Side-chain changes in a minibinder against an Acidihalobacter globin

The target was a globin from Acidihalobacter, with this sequence: MPTRRLNPLCDRIGRENVERVIAEFYLLLRSDDLLSPFFVDLKNPAEHERRIVEYWWIAMGGKPLGAPVETGMVSVHAGLGLTAAHFERWLELFRKTLDSSLDPPLAKAWMIMAGGVAARLRSALAIV

The starting minibinder was: MEYTVDDLTPKQKKQYEELWDETGDEVREIYIELMGEDDEEGIKALFEEMFVPMLIPFDMYNN

All structures and binding outcomes described here were computed, not measured.

The first variant carried p.Ala45Glu in the binder's second helix, where alanine had no stable contact with the target. Predicted affinity stayed about the same. Glu45 lay against target Arg5, apparently to little benefit, and the starting design was retained.

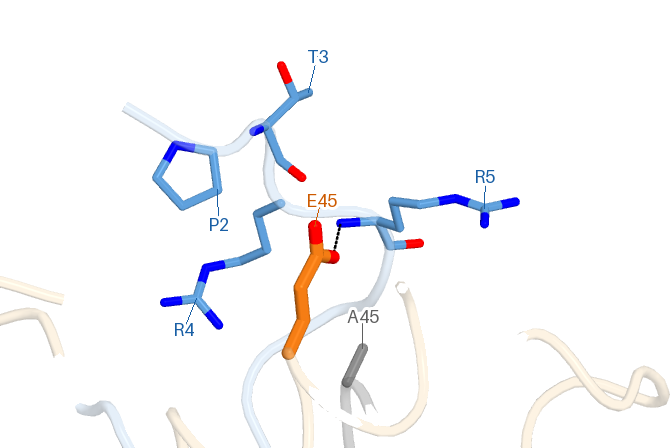
The p.Ala45Glu site, with the old side chain in gray, the new one in orange, and target Pro2, Thr3, Arg4 and Arg5 in blue. Only one of the repeated predictions is pictured each time, with dashes for its possible hydrogen bonds; some don't hold up in repeat predictions, and the text doesn't count them.

In the binder's first helix, p.Ile30Tyr replaced an isoleucine resting against target Pro105, Lys108 and Ala109. It left predicted binding roughly where it was and was not kept. Tyr30 preserved those contacts, reached target Ile112 and hydrogen-bonded to the Pro105 backbone. However, the binder shifted and its Glu33 and Leu34 left Pro105, so gains and losses may have cancelled.

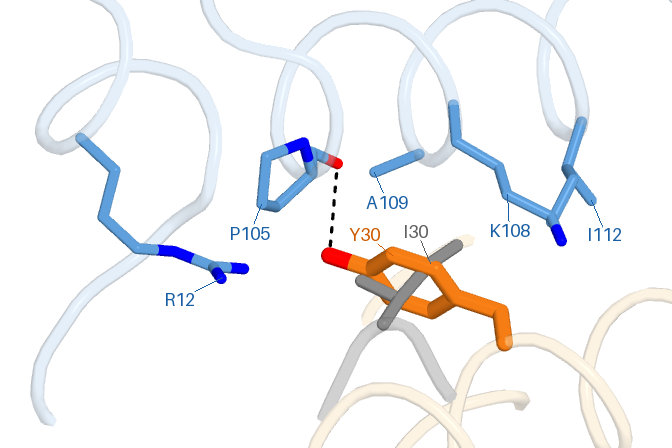
The p.Ile30Tyr site with target Pro105, Lys108, Ala109 and Ile112.

The next variant paired p.Glu33Tyr with p.Leu55His. Binder Glu33 had touched target Pro105 and formed a salt bridge with Lys108, while Leu55, in the second helix, only brushed target Arg120. The direction of predicted binding was steeply downward, and the pair was discarded. The binder could not be placed reliably. Losing the salt bridge may have contributed, but neither change was tested alone.

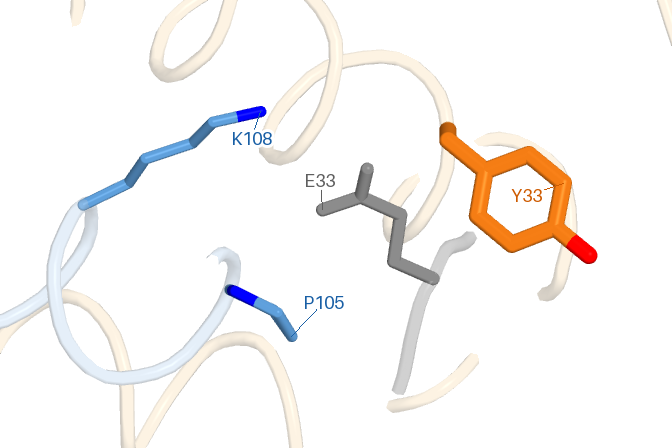
The p.Glu33Tyr change laid onto the earlier design's pose, with target Pro105 and Lys108.

In the first helix, p.Glu26Arg and p.Leu34Tyr replaced residues lying against target Ile112 and Pro105, respectively. Predicted binding with them worsened, and neither was kept. No trustworthy arrangement of the complex emerged, so there were no contacts to explain the loss.

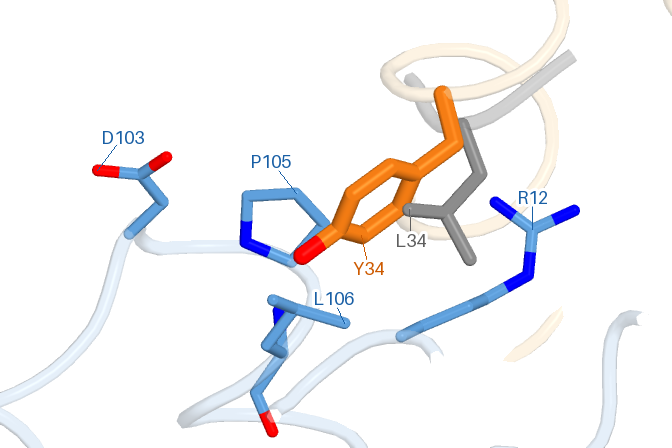
The p.Leu34Tyr change laid onto the earlier design's pose, with target Arg12, Asp103, Pro105 and Leu106.

Further along that helix, p.Met35Tyr replaced a methionine that only grazed target Arg12. Predicted affinity was essentially unchanged. Tyr35 lay against target Leu6 and Arg12 and hydrogen-bonded to the arginine, perhaps merely replacing bonds to water. The change was set aside.

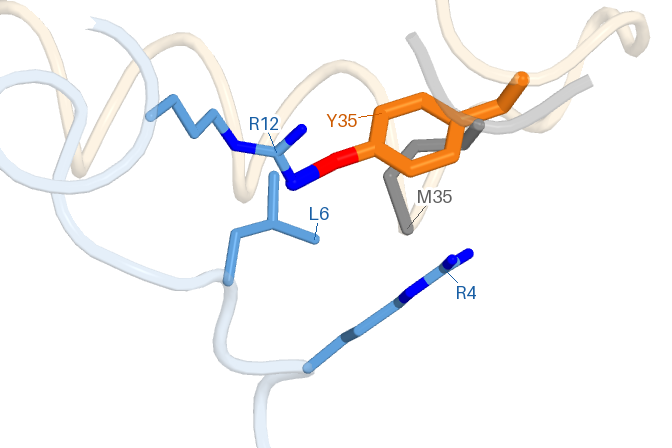
The p.Met35Tyr site with target Arg4, Leu6 and Arg12.

In the second helix, p.Glu49Gln altered a glutamate in faint contact with target Asn7, Pro8 and Leu9. It shifted predicted binding favorably, and this variant became the best design so far. Gln49 hydrogen-bonded to the backbone of target Asn7 and Leu9 and rested on Pro8. Glutamine has the reach of glutamate but is neutral and can donate hydrogen bonds, which probably suited this exposed backbone.

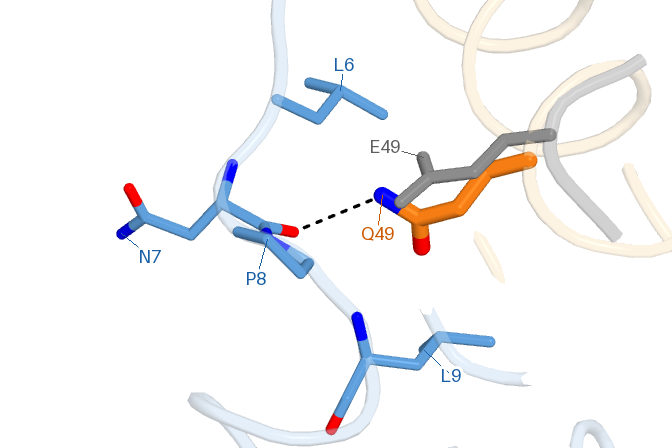
The p.Glu49Gln site with target Leu6, Asn7, Pro8 and Leu9.

Next, p.Gln49Ser exchanged that backbone-bonding glutamine for another polar residue. Predicted binding moved downward, so Gln49 stayed. Ser49 made no lasting contact, and binder Leu46 left target Leu9, although some contacts formed elsewhere. Serine was probably too short to span the gap.

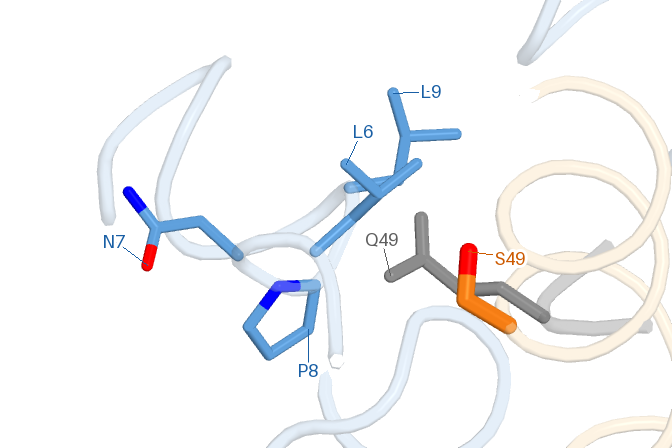
The p.Gln49Ser site with target Leu6, Asn7, Pro8 and Leu9.

The changes p.Glu33Gln and p.Gln49Asp altered both the partner of target Lys108 and the glutamine bonded to the target backbone. Predicted binding worsened, and both were dropped. Gln33 still touched target Pro105 but had no salt bridge. Asp49 gave up the backbone bonds and paired with target Arg5, which lost its bridge to binder Glu2. That looked like a mere exchange of partners, though either change could have caused the decline.

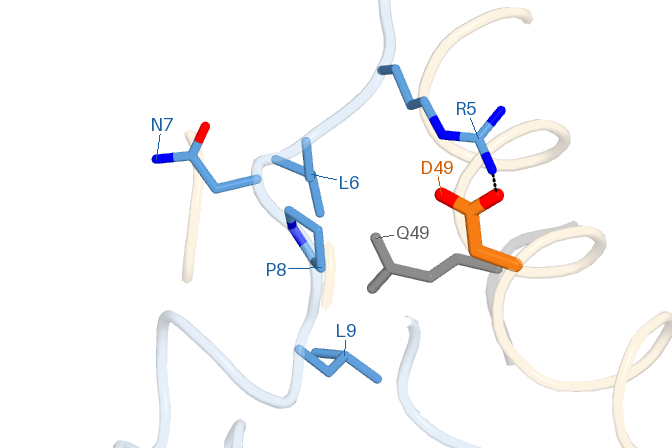
The p.Gln49Asp site with target Arg5, Leu6, Asn7, Pro8 and Leu9.

Another variant combined p.Met54Leu in the second helix with p.Phe58Trp in the following loop. Met54 had contacted target Gly116, Val117 and Arg120, and Phe58 only target Met73. Predicted affinity went up, and both changes joined Gln49 in the best design so far. Leu54 lay against target Met113, Gly116 and Val117 and retained a backbone hydrogen bond to Arg120. Trp58 spread across target Tyr55, Met73, Arg120 and Leu121 and hydrogen-bonded to Tyr55, while the backbone of binder Ile56 gained a bond to Arg120. The larger ring, with its hydrogen-bond donor, offered a plausible explanation, but this variant did not separate the two changes.

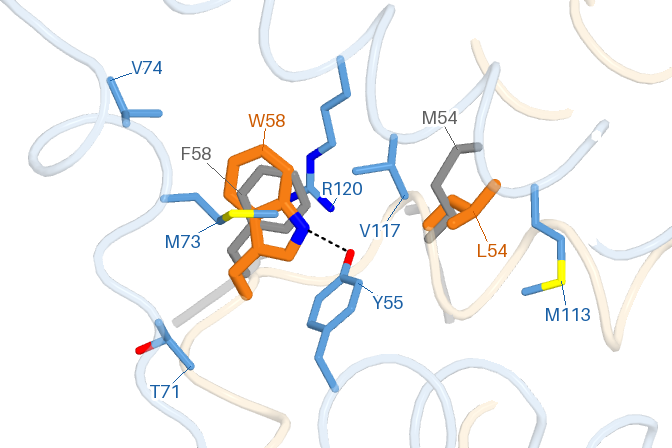
The p.Phe58Trp and p.Met54Leu sites with target Tyr55, Met73, Met113, Val117 and Arg120.

With p.Gln49Arg, arginine replaced a glutamine that now bonded to the backbone of target Leu6 and Asn7. Placed in the best design so far, it shifted predicted binding very unfavorably and was rejected. Arg49 touched target Pro8 but lost the backbone bonds, and the binder moved. Its positive charge also sat near target Arg5, so repulsion probably added to the cost.

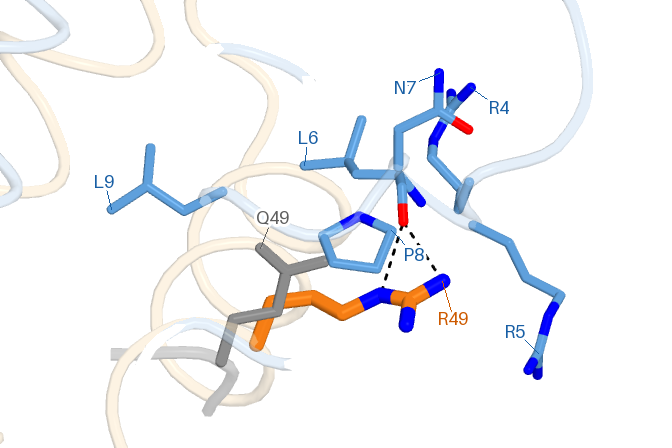
The p.Gln49Arg site with target Arg5, Leu6, Asn7, Pro8 and Leu9.

The next pair was p.Glu33Asp and p.Glu41Leu. Glu33 had bridged to target Lys108, whereas Glu41, in the second helix, had no regular partner on the target. Predicted binding moved in neither direction, and the pair was not kept. Asp33 touched target Pro105 without the bridge, and Leu41 grazed target Arg4, which binder Ala45 now contacted too. Either the bridge mattered little or the new contacts offset its loss.

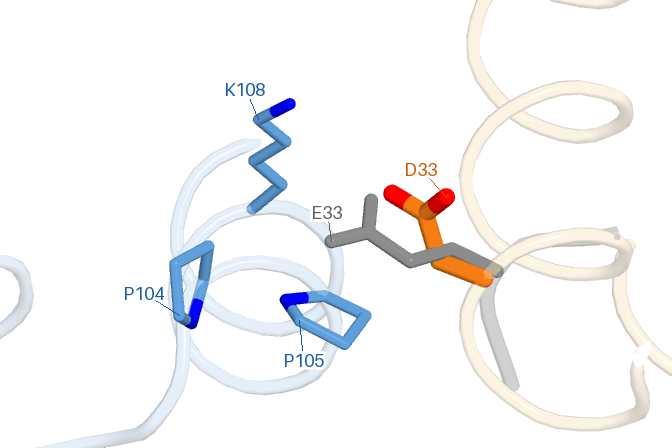
The p.Glu33Asp site with target Pro104, Pro105 and Lys108.

In the second helix, p.Met50Phe replaced a methionine nestled against target Ala109, Ile112 and Met113. Predicted binding with phenylalanine worsened, so Met50 remained. Phe50 touched the same residues, but binder Leu46 left target Leu9 and binder Leu54 left target Met113, each finding another contact. A rigid ring may have displaced its neighbors where flexible methionine could adapt.

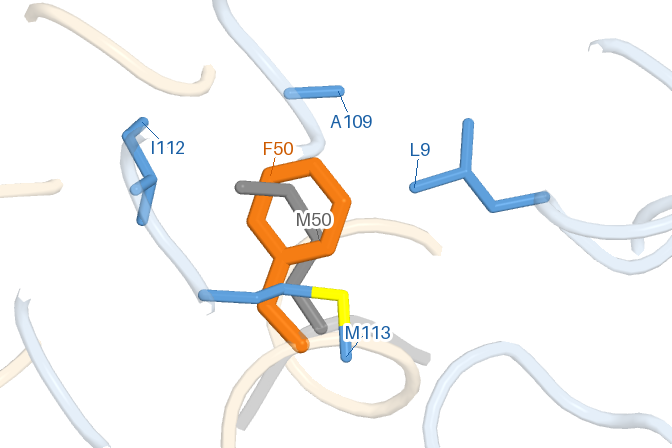
The p.Met50Phe site with target Leu9, Ala109, Ile112 and Met113.

The change p.Trp58Phe restored the original residue where tryptophan had covered target Tyr55, Met73, Arg120 and Leu121. Predicted affinity went down, and Trp58 was retained. Phe58 reached only Met73, and both the hydrogen bond to Tyr55 and the bond from binder Ile56 to Arg120 disappeared. Because Leu54 was unchanged, this comparison isolated a contribution from tryptophan, probably through its breadth and its ring nitrogen.

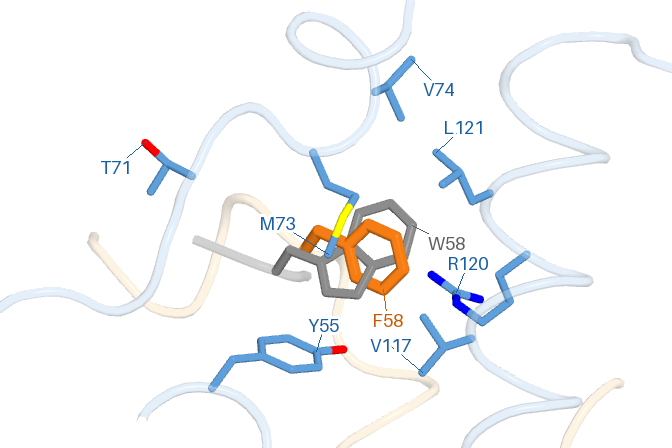
The p.Trp58Phe site with target Tyr55, Met73, Arg120 and Leu121.

Next came p.Met50Leu with p.Leu54Arg, at positions that together covered the target helix from Ala109 to Arg120. They shifted predicted binding unfavorably and were dropped. Leu50 kept methionine's partners. Arg54 bonded to the backbone of target Ile112 but gave up packing against Met113, Gly116 and Val117. A charged group probably suited that nonpolar surface poorly, although a cost from Leu50 could not be excluded.

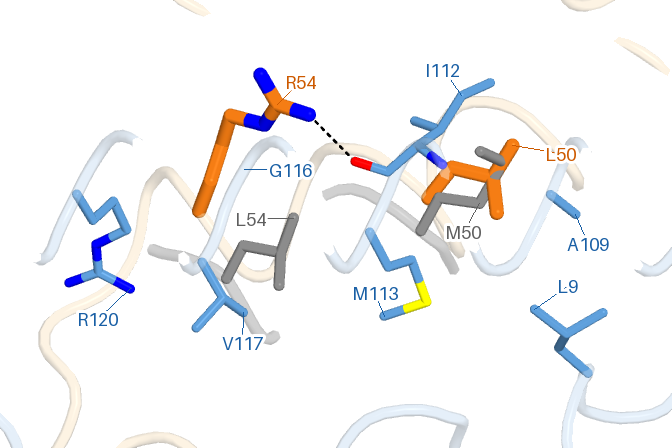
The p.Met50Leu and p.Leu54Arg sites with target Ala109, Ile112, Met113, Gly116, Val117 and Arg120.

The changes p.Met50Val and p.Trp58Gln replaced the methionine on that target helix and the tryptophan bonded to target Tyr55. The direction of predicted binding was downward, and neither was carried forward. Val50 kept target Ile112 and Met113 but missed Ala109. Gln58 touched only target Tyr55 and Met73, without the hydrogen bond. Reduced coverage at either site could have explained the result.

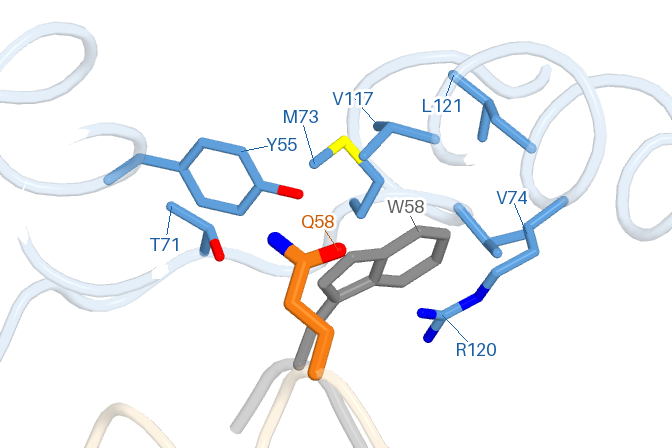
The p.Trp58Gln site with target Tyr55, Met73, Arg120 and Leu121.

Back in the first helix, p.Ile30Met replaced the isoleucine beside target Pro105, Lys108 and Ala109. Predicted binding worsened greatly, so Ile30 stayed. Met30 lay against target Ala109 and Ile112, the binder shifted, and its Glu33 and Leu34 left Pro105. Tyrosine had also shifted the binder, without a predicted penalty, but had itself held Pro105 and Lys108. Keeping those contacts from position 30 may have made the difference.

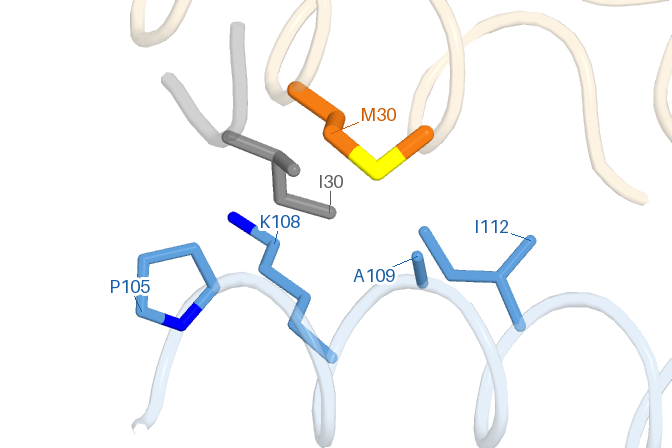
The p.Ile30Met site with target Pro105, Lys108, Ala109 and Ile112.

With p.Met50Ser, serine took the position facing target Ala109, Ile112 and Met113. Predicted affinity fell sharply, and the change was discarded. The complex could not be modelled with confidence, but a small polar residue would be expected to cover this hydrophobic patch poorly.

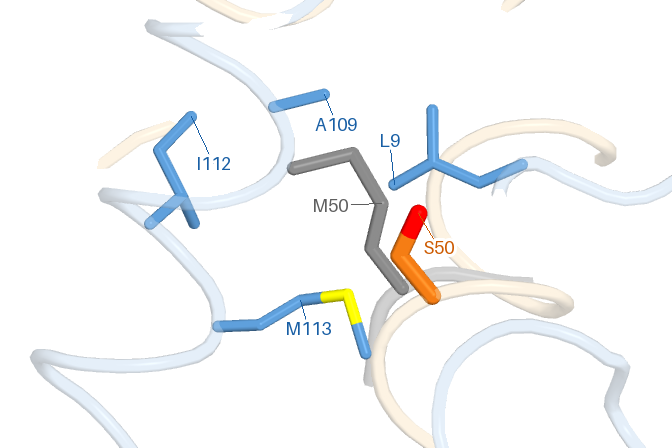
The p.Met50Ser site with target Leu9, Ala109, Ile112 and Met113.

In the first helix, p.Thr23Asn was combined with p.Glu26Lys. Thr23 had no persistent contact at this stage, and Glu26 rested on target Ile112. The pair shifted predicted binding favorably and entered the best design so far. Asn23 just brushed Ile112 and Lys26 lay against it, while binder Tyr61 and Asn62 lost contacts with target Ala59 and Val69. These contacts did not explain the gain, and neither change could be credited alone.

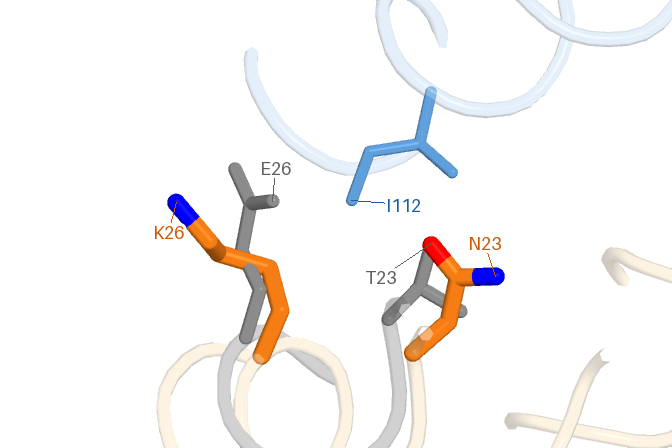
The p.Glu26Lys and p.Thr23Asn sites with target Ile112.

The changes p.Leu54Ala and p.Pro57Gly replaced the leucine over target Gly116 and Val117 and a loop proline that grazed target Arg120. Predicted binding moved downward, and the pair was not kept. Ala54 only skimmed Arg120, Gly57 made no stable contact, and the binder shifted, losing the bond from its Ile56 to Arg120. Lost packing, a more flexible loop or both may have been responsible.

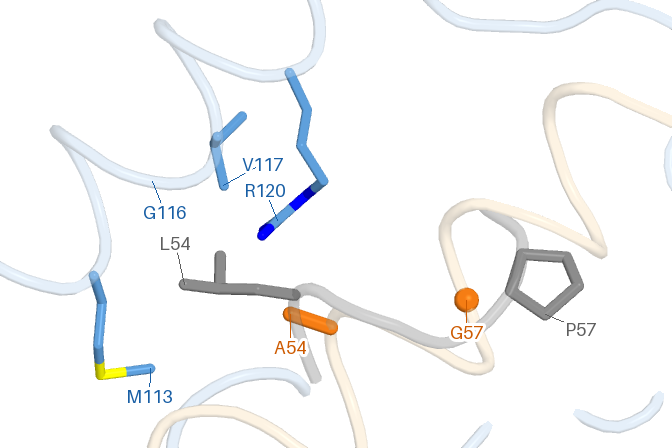
The p.Leu54Ala and p.Pro57Gly sites with target Met113, Gly116, Val117 and Arg120.

The best design overall carried p.Thr23Asn, p.Glu26Lys, p.Glu49Gln, p.Met54Leu and p.Phe58Trp. It was predicted to bind far better than the starting design, with a confidently modelled interface. Its sequence was: MEYTVDDLTPKQKKQYEELWDENGDKVREIYIELMGEDDEEGIKALFEQMFVPLLIPWDMYNN

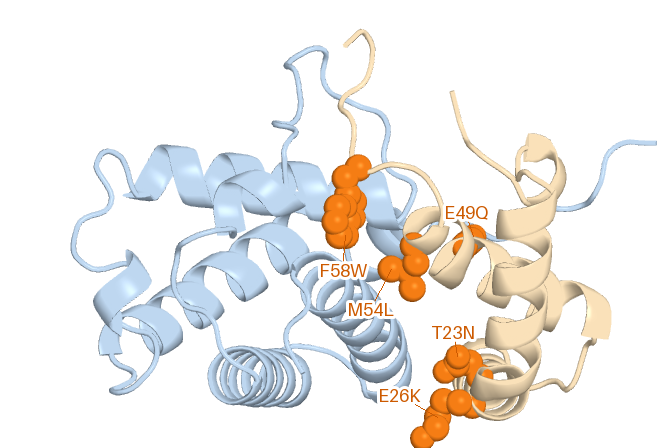
The final complex, with the target in pale blue, the binder in pale orange and the side chains that differ from the start as orange spheres.

Taken together, the predictions favored well-fitted nonpolar side chains along the target helix from Pro105 to Leu121. Binder Ile30 covered Pro105, Lys108 and Ala109, and tyrosine was tolerated there while methionine was not. Binder Met50 suited Ala109, Ile112 and Met113 better than phenylalanine and far better than serine. Binder Leu54 covered Gly116 and Val117, and variants with arginine or alanine there fared worse, though each carried a second change.

On either side of this core, the predictions favored Gln49, a neutral hydrogen-bond donor long enough to reach the target backbone from Leu6 to Leu9, and Trp58, a broad aromatic ring spanning target Tyr55, Met73, Arg120 and Leu121. Asn23 and Lys26 were favored as a pair for unclear reasons, and the salt bridge from binder Glu33 to target Lys108 was retained but not shown to be essential. The predictions argued against shortening position 49, placing a positive charge there beside target Arg5, or shrinking the side chains at positions 50 and 58.